How does a binder grip a surface where greasy side chains, charged groups and exposed backbone lie side by side? It has to cover the nonpolar patches while giving a partner to the polar groups it takes away from water. That is the problem at this site on molybdenum cofactor guanylyltransferase from Psychromonas, where a strand and neighbouring loops run alongside helices. The binder is a nanobody, numbered sequentially along its chain rather than by an antibody scheme. All structures and binding changes described here are computational predictions, not experimental observations.

The target sequence is: MKIAGIVLAGGLSSRMGQDKAKLQLAQQTLLARAVVLLEGLDLDKTFVSGFYPDFYCITDIYPQCGPIGGLHACVEALYEDYDALFILPVDMPLMGEPQCAGLLFEFKTHPQGVFYERAIFPMILPLTLSLKNHLTETLASAQKKDRSLYCLLNTLKIQPVNIIKQQDCRFHNSNTPDQWLSCLEIHQQLQNTKE

The starting nanobody is: EVQLQASGGGLVQAGGSLRLSCAASGSGAKIIIRAWYRQSPGKERELVAKSVHGATGYADSVKGRFTISNDAAKNTVDLQMNSLKPEDTAVYYCNAAAQRRVGPSFYTLDVWGQGTQVTVSS

A model of the two together, with the target as the first chain:
Amino acid sequence: MKIAGIVLAGGLSSRMGQDKAKLQLAQQTLLARAVVLLEGLDLDKTFVSGFYPDFYCITDIYPQCGPIGGLHACVEALYEDYDALFILPVDMPLMGEPQCAGLLFEFKTHPQGVFYERAIFPMILPLTLSLKNHLTETLASAQKKDRSLYCLLNTLKIQPVNIIKQQDCRFHNSNTPDQWLSCLEIHQQLQNTKE
Amino acid sequence: EVQLQASGGGLVQAGGSLRLSCAASGSGAKIIIRAWYRQSPGKERELVAKSVHGATGYADSVKGRFTISNDAAKNTVDLQMNSLKPEDTAVYYCNAAAQRRVGPSFYTLDVWGQGTQVTVSS
């Protein structure tokens, strides 16, 4: 099975306001950290969803459509060459290899796809005609609520995987200044305990 | 190489109708036709209608008169123009996204057709 890694970073102007992919943790950009994480997994190539020419990247076909727009462009580009996508957003800077490897393990027993419940990400989606058709129909919808990732996961019956309480901090987002500060504090604590 | 061919223009009297069609040809890219634009002499090219697979947008000057649609049988994106006015006289251009592989990456590029003339007489 050939699985591509996808880092959802968005375009510079459309999904994140400021380019949060270039924030730094321990002297690495969040984008570089996410790419290194996925490259350390048993995956094929890793791509960035967005315009980041220093990386292998895939730009949106339909701009300003949120994460669904980025995912659509990745499916269109990779459908013929890959069997599944391993998808991680740039705004989970504390995500670690054990959580990602755990999801890959769950995918082996649930080949219809898997995701971490509550966090949505990371997720593994098989590249099927159903996925391709869902994304096309979602982009055609006038209702913004129809573009939710929850709607995609429910419609395609993607298998939820529970987050173990000890791992909960790994799924923190970094989308606001308060969230970012929380991520920095947690990162420092994790470095001090050294696991 | 990706090319767009717009067709269906012509001369029509005010109040009449025309149907424009846009077809893509070429290899090496995935092509999605997204919009129709027009340009009158001495003016900038303006958006007329856009489509994101069922979600449509129209310029205020054409709302209720023009309809953008996909024709699956012809593999075209069409613009039905009804109740035409002399001010609709322009060259009409279709626009597409071409997703091309560049090394390991995939970039989306704008592609433009050569245009088709629409002339609406009084």
């Amino acid at each position: 099975m050939k699985i591509a890694g996808i880092v959802l970073a968005g375009g510079l102007s459309s999904r994140m306001g400021q380019d949060k992919a270039k924030l730094q943790l321990a002297q690495q950009t969040l984008l570089a950290r996410a790419v290194v994480l996925l490259e350390g997994l048993d995956l094929d190539k890793t791509f960035v969803s967005g315009f980041y020419p220093d990386f292998y990247c895939i730009t949106d076909i339909y701009p300003q459509c949120g994460p669904i727009g980025g995912l659509h462009a990745c499916v269109e580009a990779l459908y013929e060459d890959y069997d599944a996508l391993f998808i991680l957003p740039v705004d989970m800077p504390l995500m670690g290899e054990p959580q990602c490897a755990g999801l890959l393990f769950e995918f082996k027993t649930h080949p219809q796809g898997v995701f971490y419940e509550r966090a949505i990400f990371p997720m593994i989606l098989p590249l099927t005609l159903s996925l391709k058709n869902h994304l096309t129909e979602t982009l055609a919808s006038a209702q913004k609520k129809d573009r939710s990732l929850y709607c995609l996961l429910n419609t395609l019956k993607i298998q939820p995987v529970n987050i173990i309480k000890q791992q909960d901090c790994r799924f923190h987002n970094s989308n606001t200044p308060d969230q970012w500060l929380s991520c920095l504090e947690i990162h420092q604590q994790l470095q001090n305990t050294k696991e | 190489e990706v090319q767009l061919q717009a067709s269906g223009g012509g001369l029509v009297q005010a109040g009449g109708s025309l149907r424009l069609s846009c077809a893509a040809s070429g290899s090496g890219a995935k092509i999605i036709i997204r919009a129709w634009y027009r340009q009158s002499p001495g003016k900038e090219r303006e958006l007329v209608a856009k489509s994101v697979h069922g979600a449509t947008g129209y310029a205020d000057s054409v709302k209720g008169r023009f309809t953008i649609s996909n024709d699956a049988a012809k593999n075209t994106v069409d613009l039905q123009m009804n109740s035409l006015k002399p001010e609709d006289t322009a060259v009409y251009y279709c626009n597409a996204a071409a997703q091309r592989r560049v090394g390991p990456s995939f970039y989306t590029l704008d592609v433009w057709g050569q245009g088709t003339q629409v002339t609406v007489s009084s």

At the outset, the binder's CDR3 loop lies along the target's strand from Cys57 to Thr59, while CDR1 and CDR2 reach toward the target's Ile61, Tyr62 and nearby helices. Every substitution is made in the binder, and each variant is compared with the parent sequence, the best design up to that point.

What happens when CDR2 gains a little nonpolar bulk through Val52Ile and Ala55Val? Predicted binding is essentially unchanged, so the parent sequence stays. Ile52 rests on the target's Tyr62 and Leu139 just as valine does, and Val55 presses against the target's Ala140, which alanine only grazes. The extra carbon seems to fit without adding anything useful.

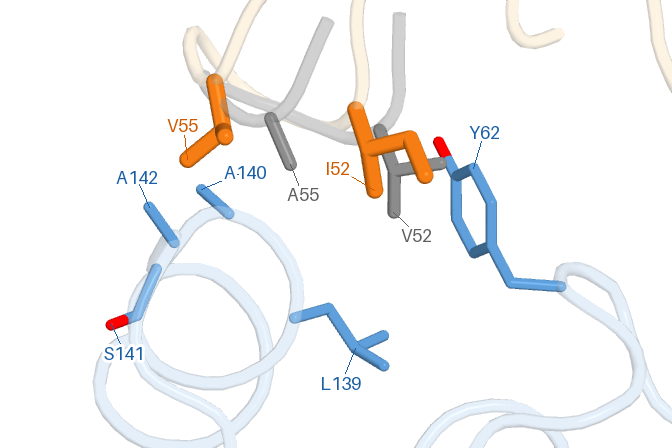
Val52Ile and Ala55Val near the target's Tyr62, Leu139 and Ala140, with old side chains gray, new ones orange and target residues blue, as in all the close-ups. Each close-up shows one of several predicted models, with close polar atoms joined by dashes; some don't hold up in repeat predictions, and the text doesn't count them.

How do Ser105Lys and Phe106Ile fare in CDR3? The pair is predicted to diminish binding and is dropped. Ser105 nestles against the target's Cys57 and hydrogen-bonds to its backbone, whereas the long lysine reaches the backbone of the target's Pro53 instead. Ile106 preserves the main-chain bonds to the strand, but of the target's Ile58, Ala77 and Leu78, which phenylalanine covers, it touches only Ala77. Either change could be responsible.

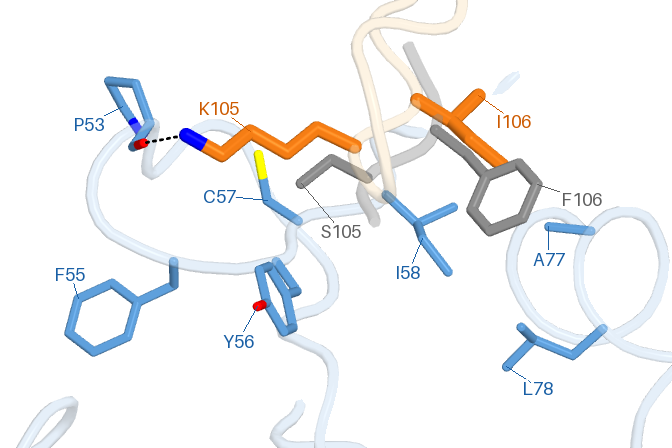
Ser105Lys and Phe106Ile beside the target's Pro53, Cys57, Ile58, Ala77 and Leu78.

What if the same loop takes smaller residues, with Ser105Gly and Tyr107Thr? This variant underperforms in silico and is set aside. Glycine has no hydroxyl to offer the backbone of the target's Cys57. Tyr107 spreads its ring over the target's Phe51, Cys57 and Thr59, while threonine only brushes Thr59. Both substitutions thin the interface, and their effects cannot be separated.

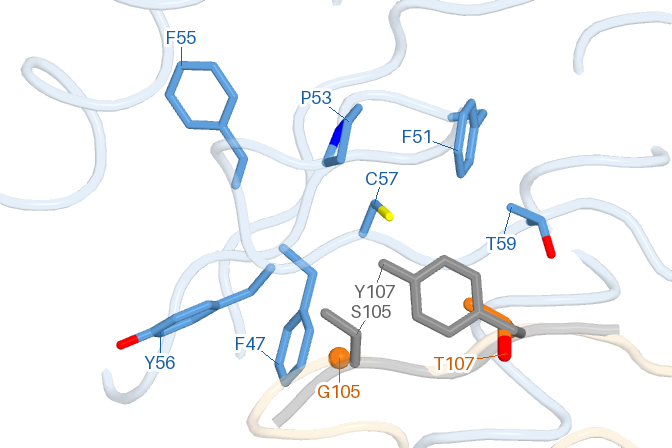
Ser105Gly and Tyr107Thr with the target's Phe51, Cys57 and Thr59.

What comes of combining Ala55Arg in CDR2 with Thr108Ile in CDR3? The predicted effect is negative, and neither is kept. Arg55 leans on the target's Ala140 but finds no salt bridge. Ile108 retains the main-chain bond to the target's Thr59 and the contact with Ile61, yet gives up threonine's packing and hydrogen bond at Asp60. A hydrocarbon may be a poor neighbour for that acidic residue, though the arginine could also contribute.

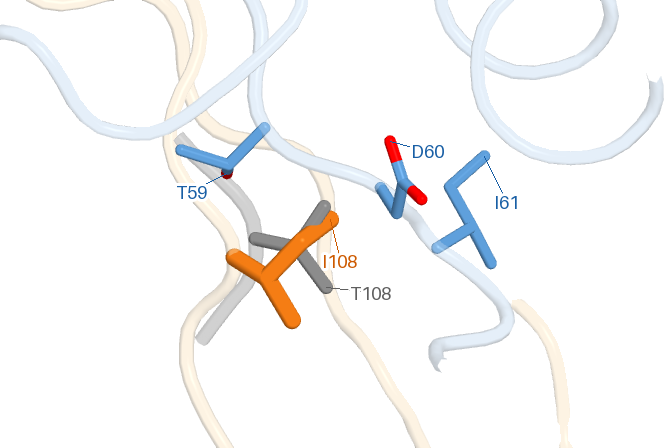
Thr108Ile next to the target's Thr59, Asp60 and Ile61.

And Thr108Ser on its own, which removes just a methyl group? It is predicted to boost binding, and this variant becomes the parent sequence. Ser108 keeps only the main-chain bond to the target's Thr59, letting go of Asp60 and Ile61, and the salt bridge from the binder's Lys30 to the target's Glu76 also disappears. The contacts do not explain the gain.

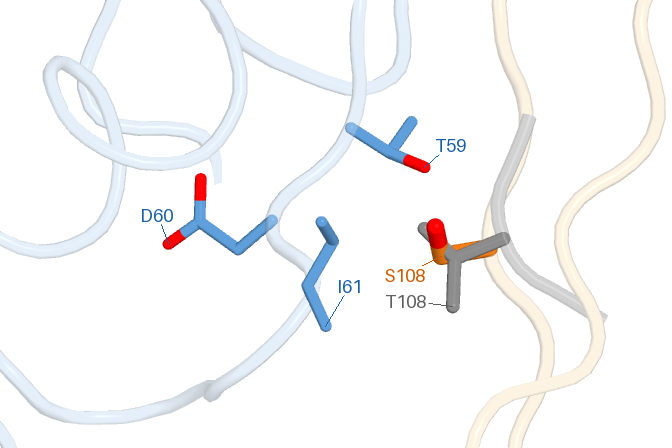
Thr108Ser alongside the target's Thr59, Asp60 and Ile61.

With serine in place, what do Lys30Arg and Ser108His do? Together they outperform the parent sequence in silico, and both are carried forward. Neither lysine nor arginine at this CDR1 position holds a steady contact. His108 adds a hydrogen bond to the backbone of the target's Thr59 and lies against Asp60 and Ile61, while the binder's His53 gains a hydrogen bond to the target's Glu76. A ring that can both pack and hydrogen-bond plausibly suits this mixed surface, but histidine is not tested apart from the arginine.

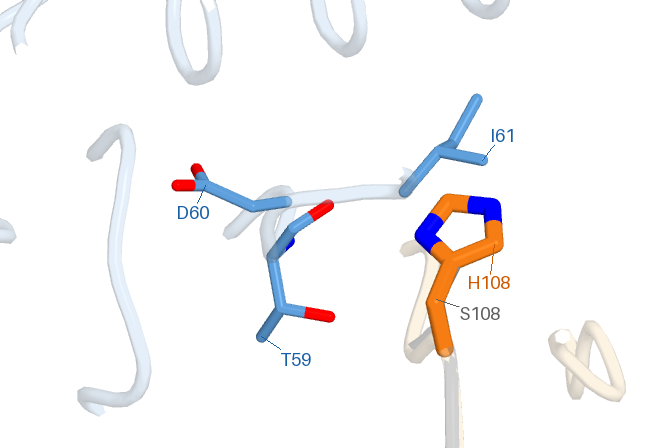
Ser108His with the target's Thr59, Asp60 and Ile61.

How does the interface respond to Ile32Pro in CDR1 and Phe106Gln in CDR3? The predicted effect is strongly negative, and the variant is discarded. Ile32 normally sits on the target's Ile61, and Phe106 pairs with the strand while covering the target's Ile58 and Ala77. Neither replacement makes a lasting contact, and CDR2 loses hydrogen bonds too. Proline may distort its loop, and a polar amide is probably a poor match for a nonpolar patch.

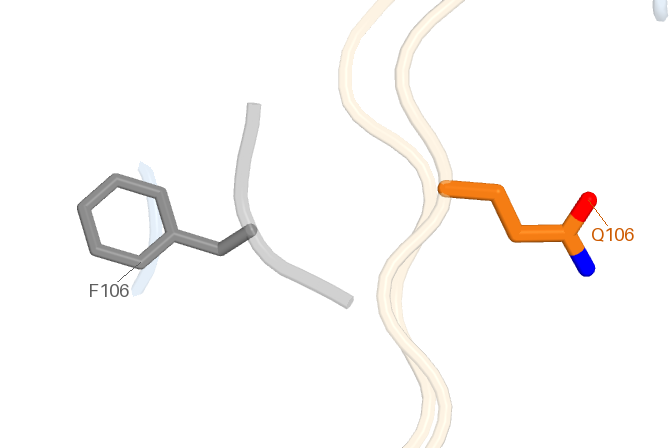
Phe106Gln, with the old binder laid onto the new pose and no target residue close enough to be drawn.

What about placing aromatic rings in CDR2, through Ser51Tyr and Gly57Phe? They are predicted to diminish binding, so the parent sequence is retained. Tyr51 keeps serine's main-chain bond to the target's Tyr62. Phe57 reaches the target's Ala142 but forfeits glycine's backbone pairing with Ala140, and the binder's Lys50 slips from the target's Ala140 and Ser141. The added bulk may prevent a close backbone approach.

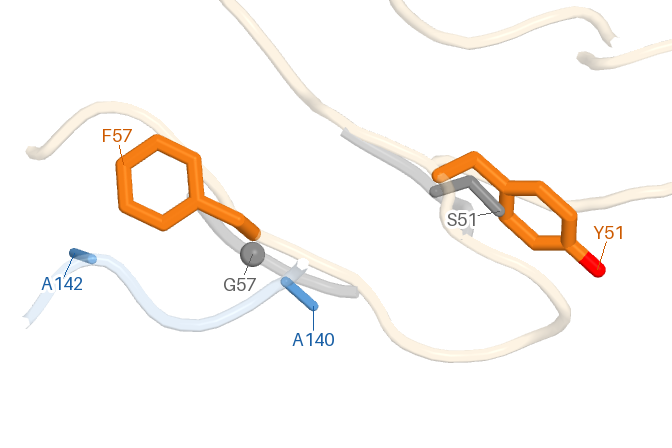
Ser51Tyr and Gly57Phe near the target's Ala140 and Ala142.

What does Phe106Leu do by itself? The predicted effect is neutral, and phenylalanine stays. Leucine maintains the main-chain bonds to the target's Cys57 and Thr59 and still touches Ala77, although it loses Ile58. This suggests that an aromatic ring is dispensable here when a nonpolar side chain and the backbone pairing remain.

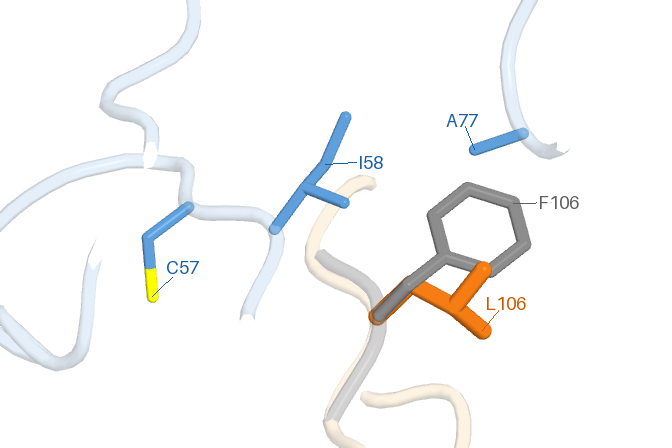
Phe106Leu with the target's Cys57, Ile58 and Ala77.

Where do Val52Phe and His108Thr lead? This variant underperforms badly in silico and goes no further. Phe52 adds the target's His72 to valine's neighbours, Tyr62, Thr136, Leu139 and Ala140, but the binder's Lys50 loses its hold on the target's Leu139 to Ser141. Thr108 lacks histidine's extra hydrogen bond to the target's Thr59 and its packing on Asp60. The large ring may displace CDR2, the threonine may loosen CDR3, or both.

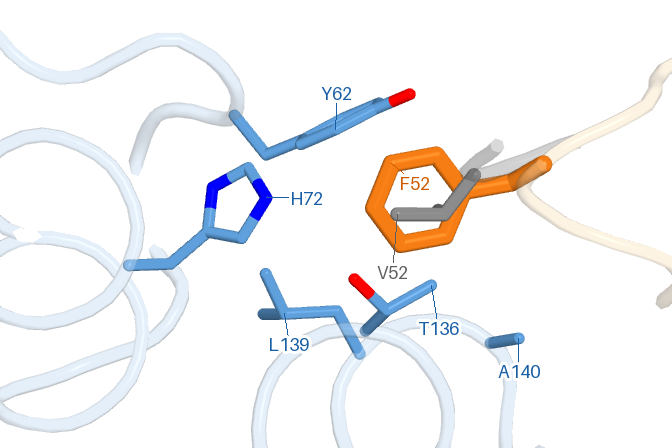
Val52Phe among the target's Tyr62, His72, Thr136, Leu139 and Ala140.

How does His108Leu compare, with similar bulk but no polar side-chain atoms? It is predicted to diminish binding sharply, and histidine is retained. Where His108 engages the target's Thr59, Asp60 and Ile61, the leucine variant yields no reliable bound arrangement at all. Since serine also serves at this position, the likely need is for polarity more than size.

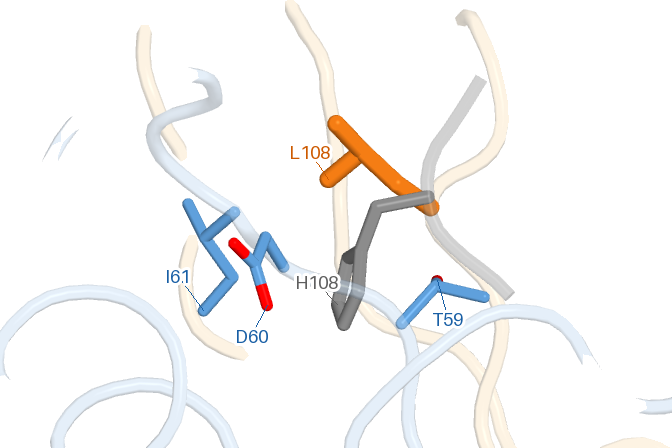
His108Leu by the target's Thr59, Asp60 and Ile61.

What follows from removing a hydroxyl with Tyr107Phe? The variant performs about as well as the parent sequence in silico and is not adopted. The ring still covers the target's Phe51 and Cys57, though contact with Thr59 lapses. The ring therefore appears to do most of the work.

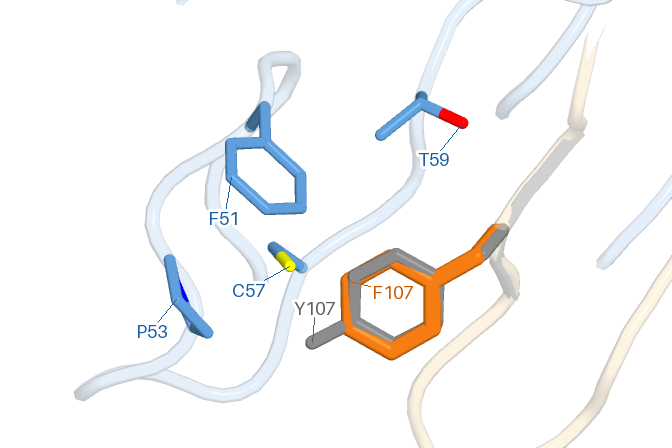
Tyr107Phe against the target's Phe51, Cys57 and Thr59.

What happens when two serines are exchanged, as Ser51Asn and Ser105Ile? The predicted effect is severely negative, and both serines stay. In the parent sequence, Ser51 bonds through its main chain to the target's Tyr62, and Ser105 bonds to the backbone of the target's Cys57. The variant cannot be placed on the target with confidence, so its contacts cannot show which substitution matters.

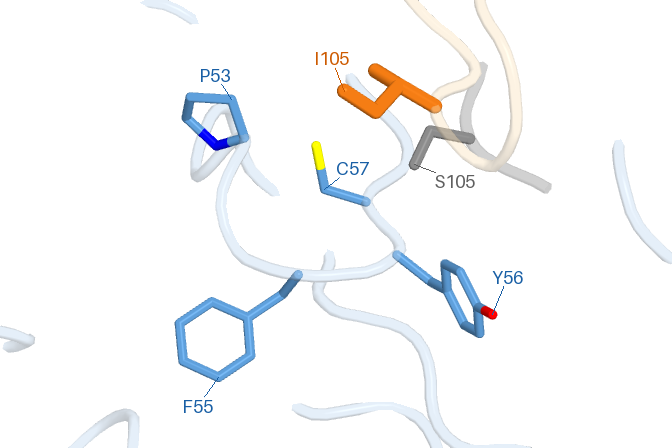
Ser105Ile near the target's Pro53, Phe55, Tyr56 and Cys57.

And if only position 105 changes, to give Ser105Leu? Predicted binding falls steeply, and the substitution is rejected. Again no dependable complex emerges, and this time a single change accounts for it. Leucine is bulkier than serine and cannot replace its hydrogen bond to the target's Cys57. Alongside the lysine, glycine and isoleucine variants, this suggests that the spot calls for a small hydrogen-bonding side chain.

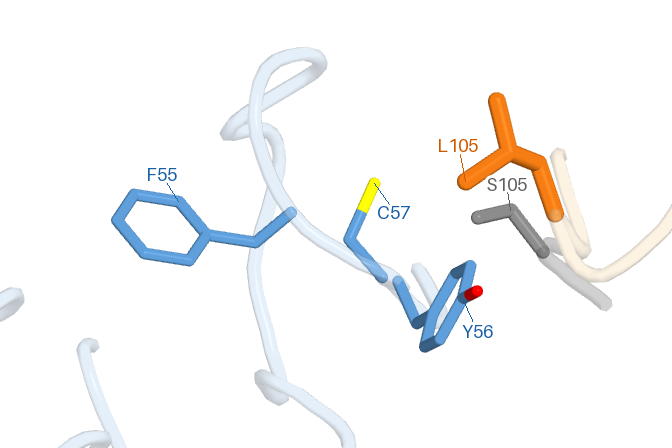
Ser105Leu beside the target's Phe55, Tyr56 and Cys57.

What is the effect of Arg34Met in CDR1 together with Tyr58Ile in CDR2? They are predicted to boost binding, and both enter the parent sequence. Met34 abandons arginine's hydrogen bond to the backbone of the target's Ile61 and its packing on Tyr62, while Ile58, like the tyrosine before it, merely skims the target's Ala142. Elsewhere, the binder's Arg30 forms a salt bridge and a hydrogen bond with the target's Glu76, and the binder's Ile32 packs there too, as CDR2 sheds some contacts. The gain may be indirect, reflecting a shift toward Glu76, and cannot be assigned to either substitution.

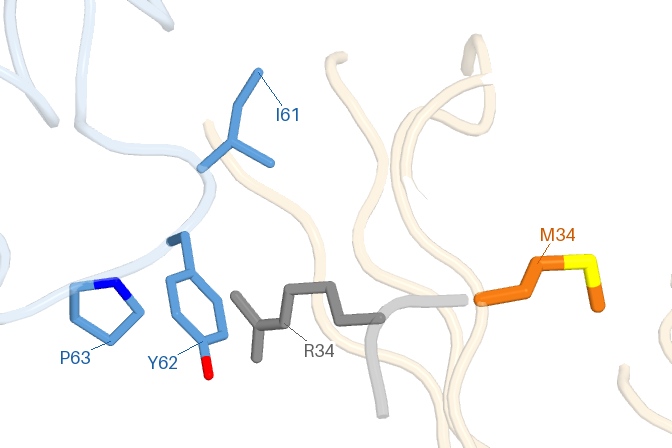
Arg34Met near the target's Ile61, Tyr62 and Pro63.

What does a larger ring do, in Phe106Trp? Binding is predicted to stay about level, so the parent sequence stands. Tryptophan reproduces the main-chain bonds to the target's Cys57 and Thr59 and the packing on Ile58 and Ala77. There seems to be room for it, but it gains no new partner.

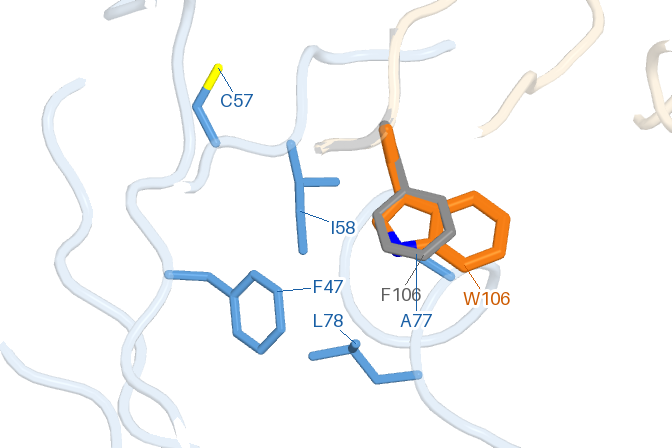
Phe106Trp with the target's Cys57, Ile58, Ala77 and Leu78.

How does Phe106Leu behave when joined by Thr56Ile in CDR2? The pair underperforms by a wide margin in silico and is not kept. Leu106 matches phenylalanine's contacts, and Ile56 grazes the target's Ala140 just as threonine does, so the contacts offer no explanation. Leucine's earlier neutrality casts suspicion on Thr56Ile, although that comparison used a different parent sequence.

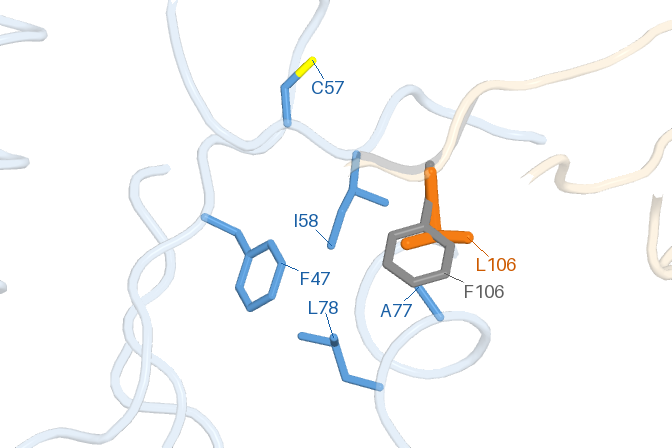
Phe106Leu amid the target's Cys57, Ile58, Ala77 and Leu78.

The best design overall carries Lys30Arg, Arg34Met, Tyr58Ile and Thr108His relative to the start. It is predicted to bind far better than the starting nanobody, with a confidently modelled interface.

Its sequence is: EVQLQASGGGLVQAGGSLRLSCAASGSGARIIIMAWYRQSPGKERELVAKSVHGATGIADSVKGRFTISNDAAKNTVDLQMNSLKPEDTAVYYCNAAAQRRVGPSFYHLDVWGQGTQVTVSS

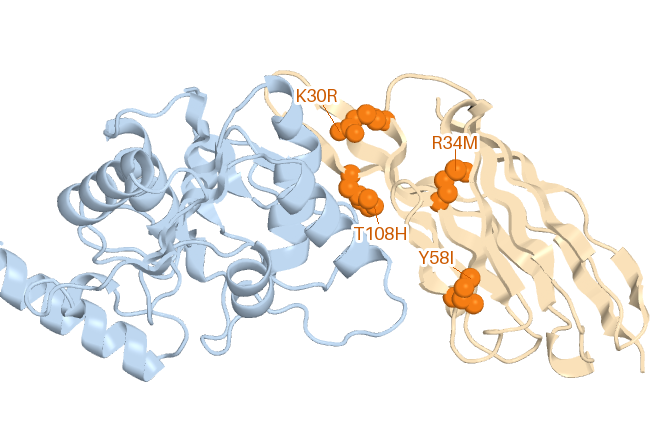
The whole final complex, with the target pale blue, the binder pale orange and the side chains that differ from the start as orange spheres.

What, then, does this target want from a binder? The predictions favor a CDR3 whose main chain, at positions 106 and 108, pairs with the target's Cys57 and Thr59. Along that loop, they favor serine at 105, a sizeable nonpolar residue such as phenylalanine or tryptophan at 106, an aromatic ring at 107, and a polar residue at 108, with histidine in the best design. Around this core, the binder's Arg30, His53 and Gln99 gather at the target's Glu76, its Ile32 and Ile33 cover the target's Ile61, and its Lys50 and Val52 meet the target's Ala140. Methionine at binder position 34 and isoleucine at 58 are favored as a pair, despite making little contact themselves.

The clearest thing to avoid is leucine at binder position 105 or 108, where hydrocarbon replaces a polar group beside the target's backbone. With less certainty, because the substitutions come in pairs, the predictions also disfavor large rings at binder positions 51, 52 and 57, isoleucine at 56, proline at 32, glutamine at 106 and loss of the ring at 107.